Designing a minibinder for a Thermocladium DUF3006 protein

The target is a DUF3006 domain-containing protein from Thermocladium, or possibly one domain of it.

Target sequence: MDMDEEVPYKRLIELVNADPAYSMVEDGIRVEIIFNPPSRGEAMGVGEDEEERPVLRIVGERRGDVVVLREAWVEDAMGERRRMDLSELELWIQSLTNR

Starting binder, an 89-residue helical design: MREEEMELDEKVIRKLKEILDPDDPEVIEGLKEIAEEVIKERIKDPEKWAFVFERMRRILEKKEISPDKILLLMMMFLSAVLEIAKEEQ

This is the structural model for those sequences.
């Protein structure tokens, strides 16, 4: 299932602004969306609640008004990455592209 | 206003059933309470968001699913809840 999925760039910006679990990093046309739910320690600025939980990383390419999704990964606290099929994101993509 | 809250509950339940493969009444009830708080309080405070995620994680851990799946479920659930919250604006 290597079909490319697209999400509107504006919707990604709105989501990142509304939900602090999201970060977005852009480098040229490469866009990375990172979902890393905050802990109470991080939210309060203590920074000691260690990340023993995985982080979701979605990689895409910006093409005008959309981002074409290419890959998704789950990264555990040990730095190991496991590939996630983009089909797992269909409901998430749908929520962002549904008019 | 109360009728609108009942409709929100219905939308949330439908989305939860799409995310959670088999129905689990305890999980559905717990996540529904969280969704209602997110919608009603318009949570923007990072500390309150961390509390939301912690509650969701504790509920989902009862299902004995992998941490990877829990992360995905939290992401999809809150994306759906935030869309519902925007409709109520």

The target's site combines hydrophobic residues such as F35, L56 and W92, loop prolines P20, P37, P38 and P54, and charged residues such as R40, R82 and E88. None of these binders has been made or tested, so all structures and outcomes are predictions. Every mutation is in the binder, and each variant is built from and compared with the current lead, initially the starting design.

Problem: Do A50T and L71F make this a better binder?

Solution: No, a far worse one is predicted, with no reliable bound structure. In the lead, A50 on helix 3 lies against target P38, S39 and R40, while L71 on helix 4 nestles among target F35, P37, P54, V55 and L56. Either larger side chain may crowd its surroundings.

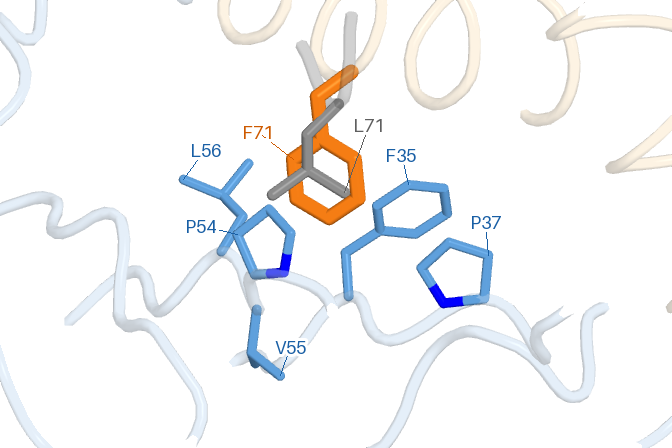
L71F beside target F35, P37 and L56, with the old side chain gray, the new one orange and target residues blue. In every panel, a dashed line is a polar contact in that particular model; the text counts only contacts that most of the models share.

Problem: Does the E47V, M74W, E83L variant lose affinity for the target?

Solution: Yes, predicted affinity is lost, and the binder's placement becomes uncertain. Originally, E47 touches target M44, M74 grazes target F35 and P37, and E83 grazes target R11 and S95. Tryptophan may be too bulky, but no mutation can be singled out.

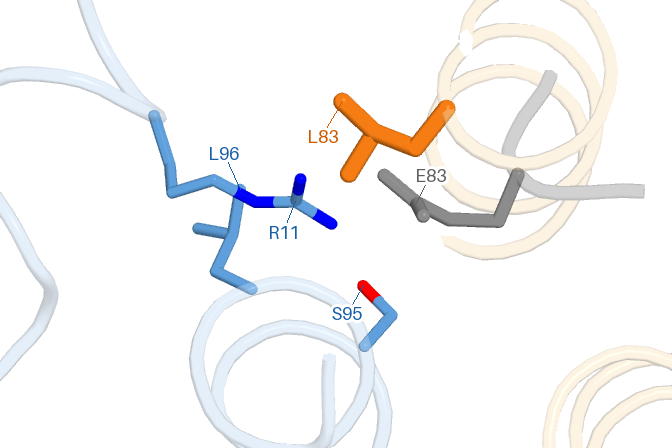
E83L with target R11, S95 and L96.

Problem: Do L78F and S79R disrupt association with the target?

Solution: No, modelled association is about the same. On helix 4, F78 loses leucine's faint contact with target D19. R79 keeps serine's hydrogen bond to target S95 and reaches target W92 and L96. However, it nears the target's positive R11, and binder K86 loses its salt bridge to target E14, so gains and losses may cancel.

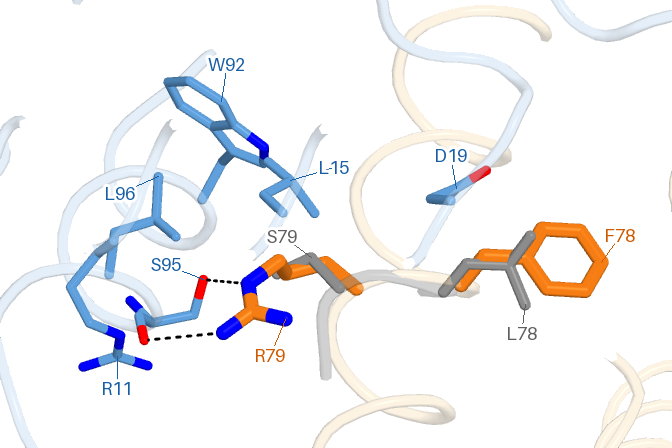
S79R and L78F near target R11, D19, W92 and S95.

Problem: Would E54L and M75A leave the binder binding any differently?

Solution: Yes, more weakly, in the prediction. L54 touches target R40 and A43 but cannot form glutamate's salt bridge to R40. On helix 4, M75 lies among target Y22, F35, L56 and W92. Alanine retains only F35 and a backbone hydrogen bond to Y22, probably leaving a hydrophobic hollow underfilled.

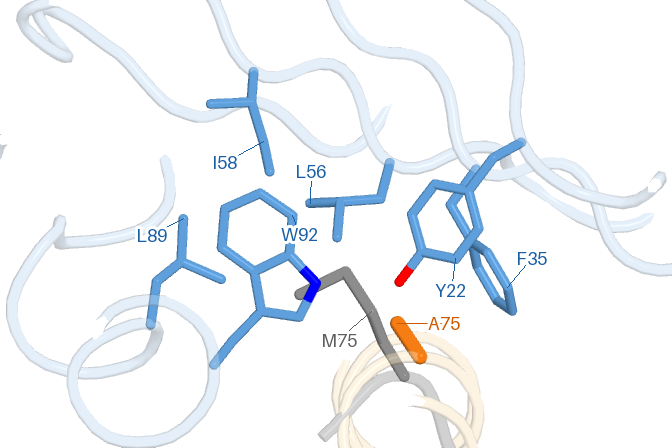
M75A among target Y22, F35, L56 and W92.

Problem: Is the I19A, R57F, D68S variant better, worse or the same for binding?

Solution: Worse, as computed. A19 on helix 1 loses a light contact with target L91, and F57 on helix 3 loses contact with target R53. S68 on helix 4 still touches target V74 but gives up aspartate's salt bridge to target R82. Any of these losses could contribute.

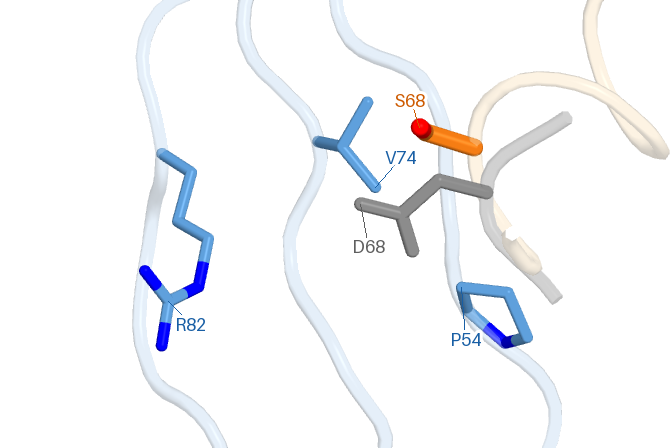
D68S with target P54, V74 and R82.

Problem: Do E47R, F53Y and M75E leave affinity intact?

Solution: No, predicted affinity drops sharply, and no dependable complex emerges. In the lead, E47 meets target M44, and F53 on helix 3 rests on target A21, F35, P37 and P38. Burying a charge in M75's hydrophobic hollow is a plausible cause, though it is not isolated.

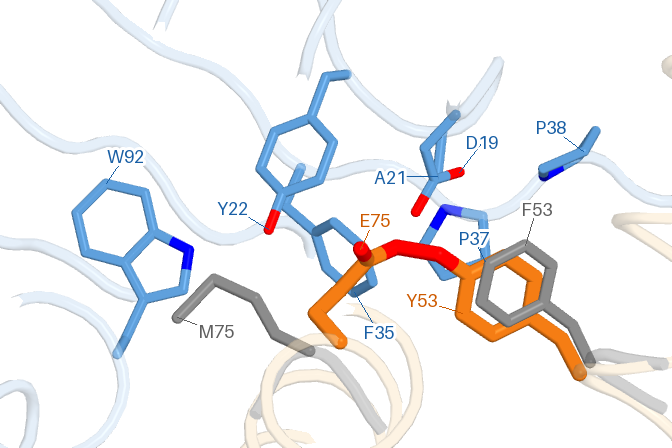
M75E and F53Y laid onto the earlier design's pose, near target F35, P37 and W92.

Problem: Do P46A, P67V and L71Y make this a better binder?

Solution: No, a worse one is expected, and its position on the target is unresolved. Beforehand, P46 brushes target A43 and P67 touches target P54. This second aromatic replacement of L71 suggests limited room there, although removing the prolines could also alter the binder's helices.

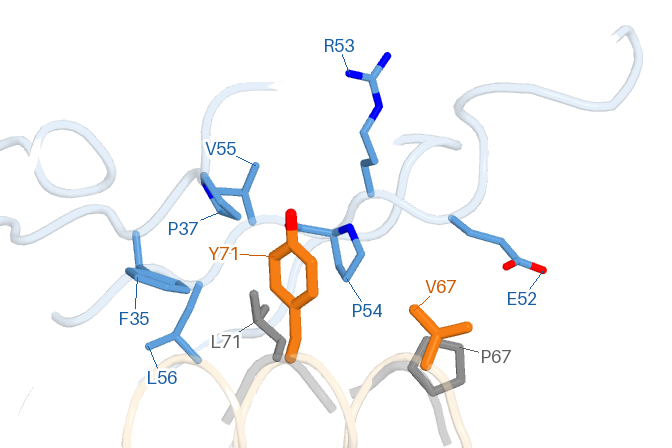
L71Y and P67V near target F35, P37, P54 and L56.

Problem: Does the E54F, L82R variant lose affinity?

Solution: No, computed affinity is roughly preserved. F54 lies against target R40 in place of the salt bridge, while R82 on helix 4 leaves target D19 and only skims target L15 and A18. The salt bridge seems replaceable, pointing toward M75A as the costlier partner of E54L.

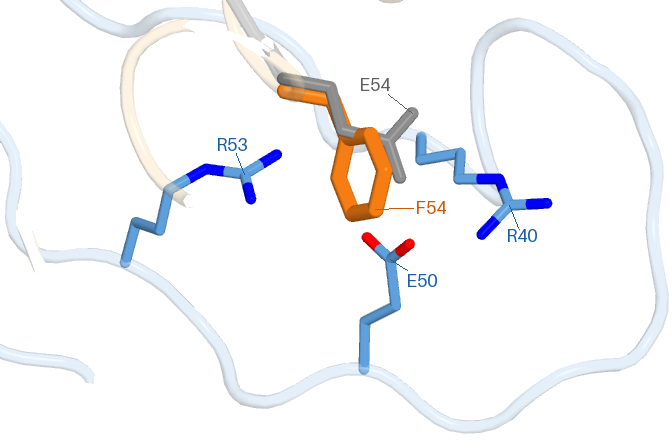
E54F with target R40, E50 and R53.

Problem: Do P46F, R58M and M74K disrupt association?

Solution: No, predicted association is essentially unaffected. F46 on helix 3 reaches target P20 and P38, K74 on helix 4 settles against target F35 and P37, and position 58 still has no lasting contact. Binder W49, A50 and F53 each shed contacts, perhaps offsetting the gains.

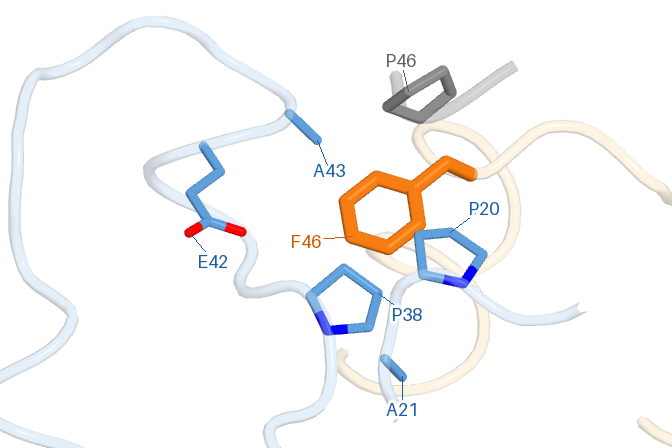
P46F near target P20, P38 and A43.

Problem: Would W49L and R57Q leave the binder binding any differently?

Solution: No, essentially no differently in the model. Leucine on helix 3 covers target P20 as tryptophan does, so the large ring appears optional here. Q57 removes a positive charge beside target R53 but also most of that contact.

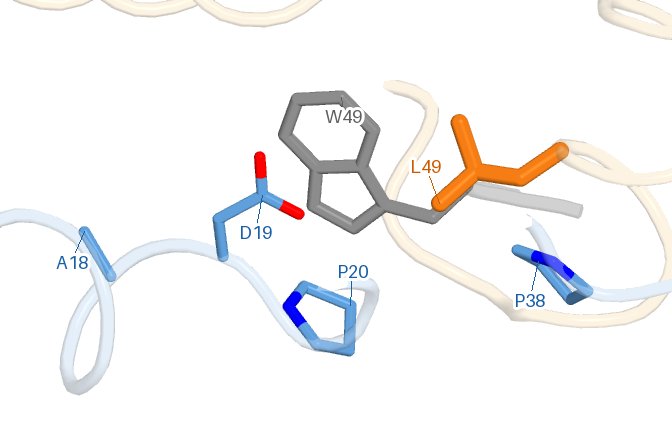
W49L with target A18, D19, P20 and P38.

Problem: Is the F53L, M75R, K86R variant better, worse or the same for binding?

Solution: Far worse, by prediction, with no trustworthy docking arrangement. K86R conserves the charge that pairs with target E14. F53L removes the ring against the target's prolines, and M75R brings charge to the hollow by target W92, making these the likelier causes.

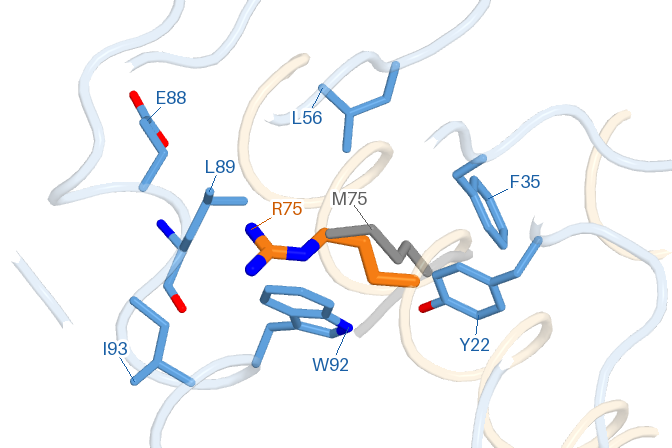
M75R laid onto the earlier design's pose, among target Y22, F35, L56 and W92.

Problem: Do L72E and E83D leave affinity intact?

Solution: No, modelled affinity drops. On helix 4, D83 gains a salt bridge to target R11, and E72 touches target M84. However, E72 puts a negative charge beside target E88, where leucine sits neutrally, and that repulsion may outweigh the gains.

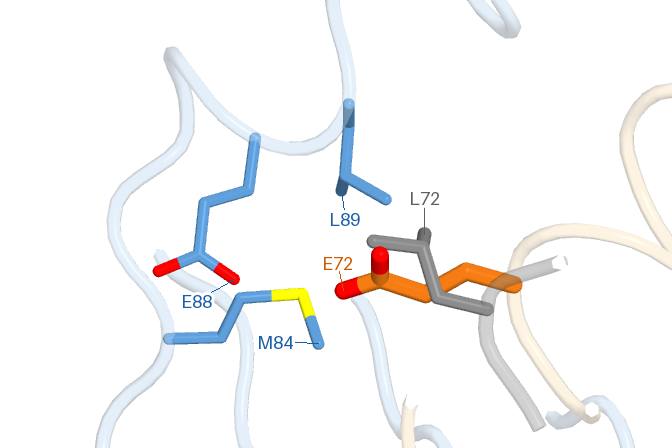
L72E with target M84, E88 and L89.

Problem: Do F53A and R57A make this a better binder?

Solution: No, the prediction is a worse one, without a convincing bound structure. Alanines cannot match F53's coverage of target F35, P37 and P38, or R57's reach to target R53. Since R57Q is tolerated alongside W49L, the missing ring is the stronger suspect.

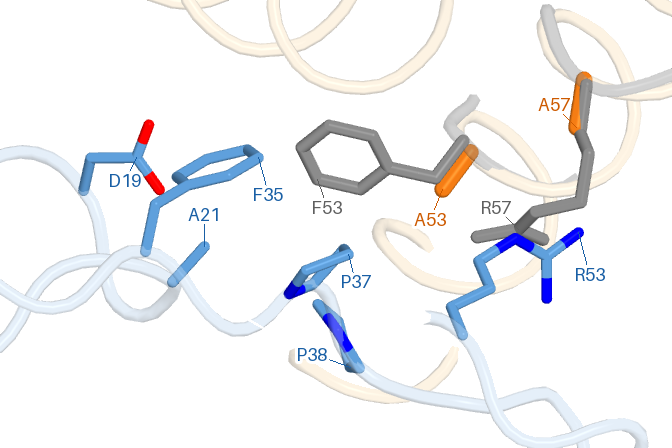
F53A and R57A near target F35, P37, P38 and R53.

Problem: Does the E47W, F53L, R57Y variant lose affinity?

Solution: Yes, affinity is expected to fall, and the binding geometry is uncertain. Bulky rings replace helix 3 residues that face target M44 and R53, while position 53 again loses its ring. That recurring loss suggests a need for an aromatic there, though crowding could contribute.

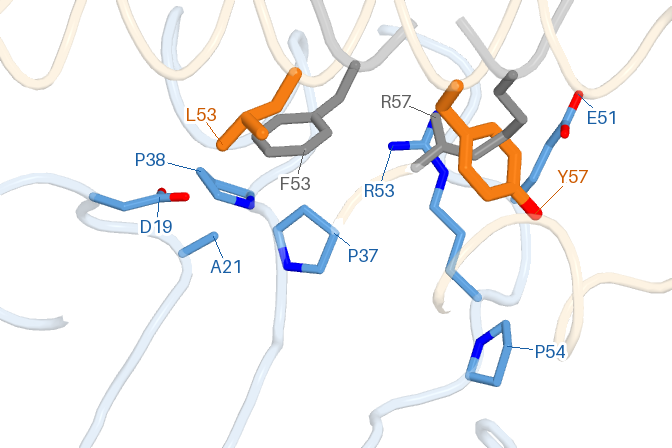
F53L and R57Y near target P37, P38 and R53.

Problem: Do D68E and E83L disrupt association?

Solution: No, predicted association is promoted, and this variant becomes the current lead. The longer E68 keeps target V74 and reaches target P54, though the salt bridge to target R82 is absent here. L83 lies against target S95 and L96, while binder S79 trades its hydrogen bond for contact with target L15. Added packing may explain the gain. It also suggests that E83L's earlier setback involved its partners, E47V and M74W.

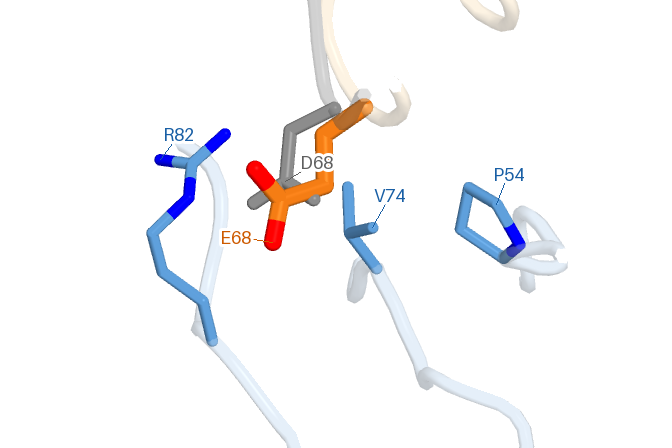
D68E with target P54, V74 and R82.

Problem: Would K11R, F53Y and F77I leave the binder binding any differently from the current lead?

Solution: Yes, far more strongly, as predicted, and these mutations are kept too. Binder positions 11 and 77 make no lasting target contact before or after. Y53 preserves phenylalanine's packing and adds a hydrogen bond to target D19, while binder W49 gains one to the backbone of target A18. Tyrosine is the most visible explanation, but the other mutations could help through the binder's fold. Its earlier failure alongside E47R and M75E probably reflects those partners.

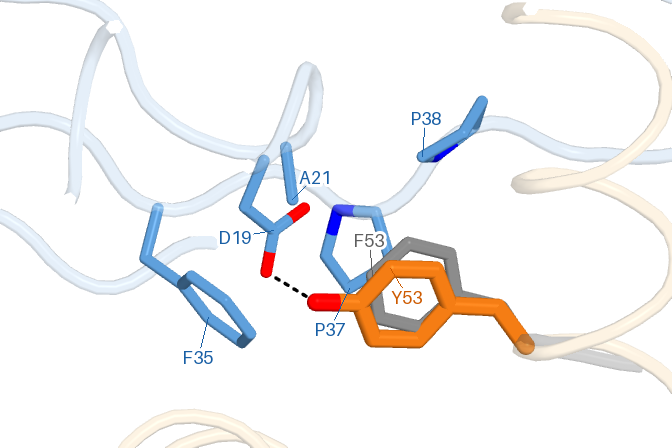
F53Y with target D19, A21, F35, P37 and P38.

This variant is the best overall, carrying K11R, F53Y, D68E, F77I and E83L. It has a confidently modelled interface and is predicted to bind far better than the starting design.

Final sequence: MREEEMELDERVIRKLKEILDPDDPEVIEGLKEIAEEVIKERIKDPEKWAFVYERMRRILEKKEISPEKILLLMMMILSAVLLIAKEEQ

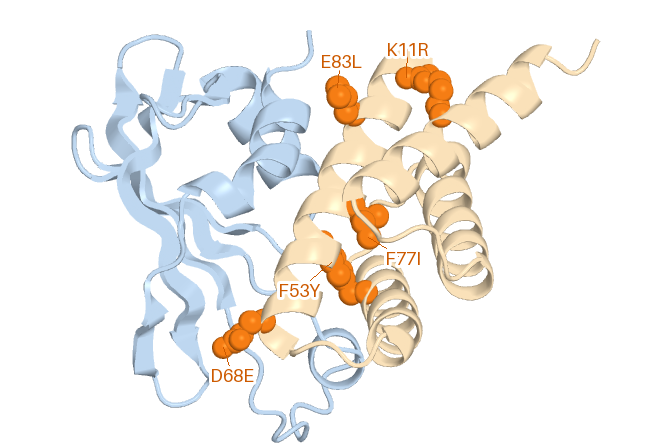
The final complex, with the target pale blue, the binder pale orange and side chains that differ from the start as orange spheres.

For this target, the predictions favor a hydrophobic center built on binder positions 53, 71 and 75. Position 53 suits an aromatic ring over target F35, P37 and P38, ideally tyrosine reaching target D19. Position 71 suits leucine against target P54 and L56, and position 75 suits methionine among target Y22, F35 and W92.

Around that center, they favor leucine at 72 and 83, glutamate at 68, which pairs with target R82 in the final model, and lysine at 86 facing target E14. Binder positions 49, 54 and 79 appear more tolerant. The changes to avoid, all inferred from combined mutations, are removing the ring at 53, placing an aromatic at 71, shrinking or charging 75, and putting a negative charge at 72 near target E88.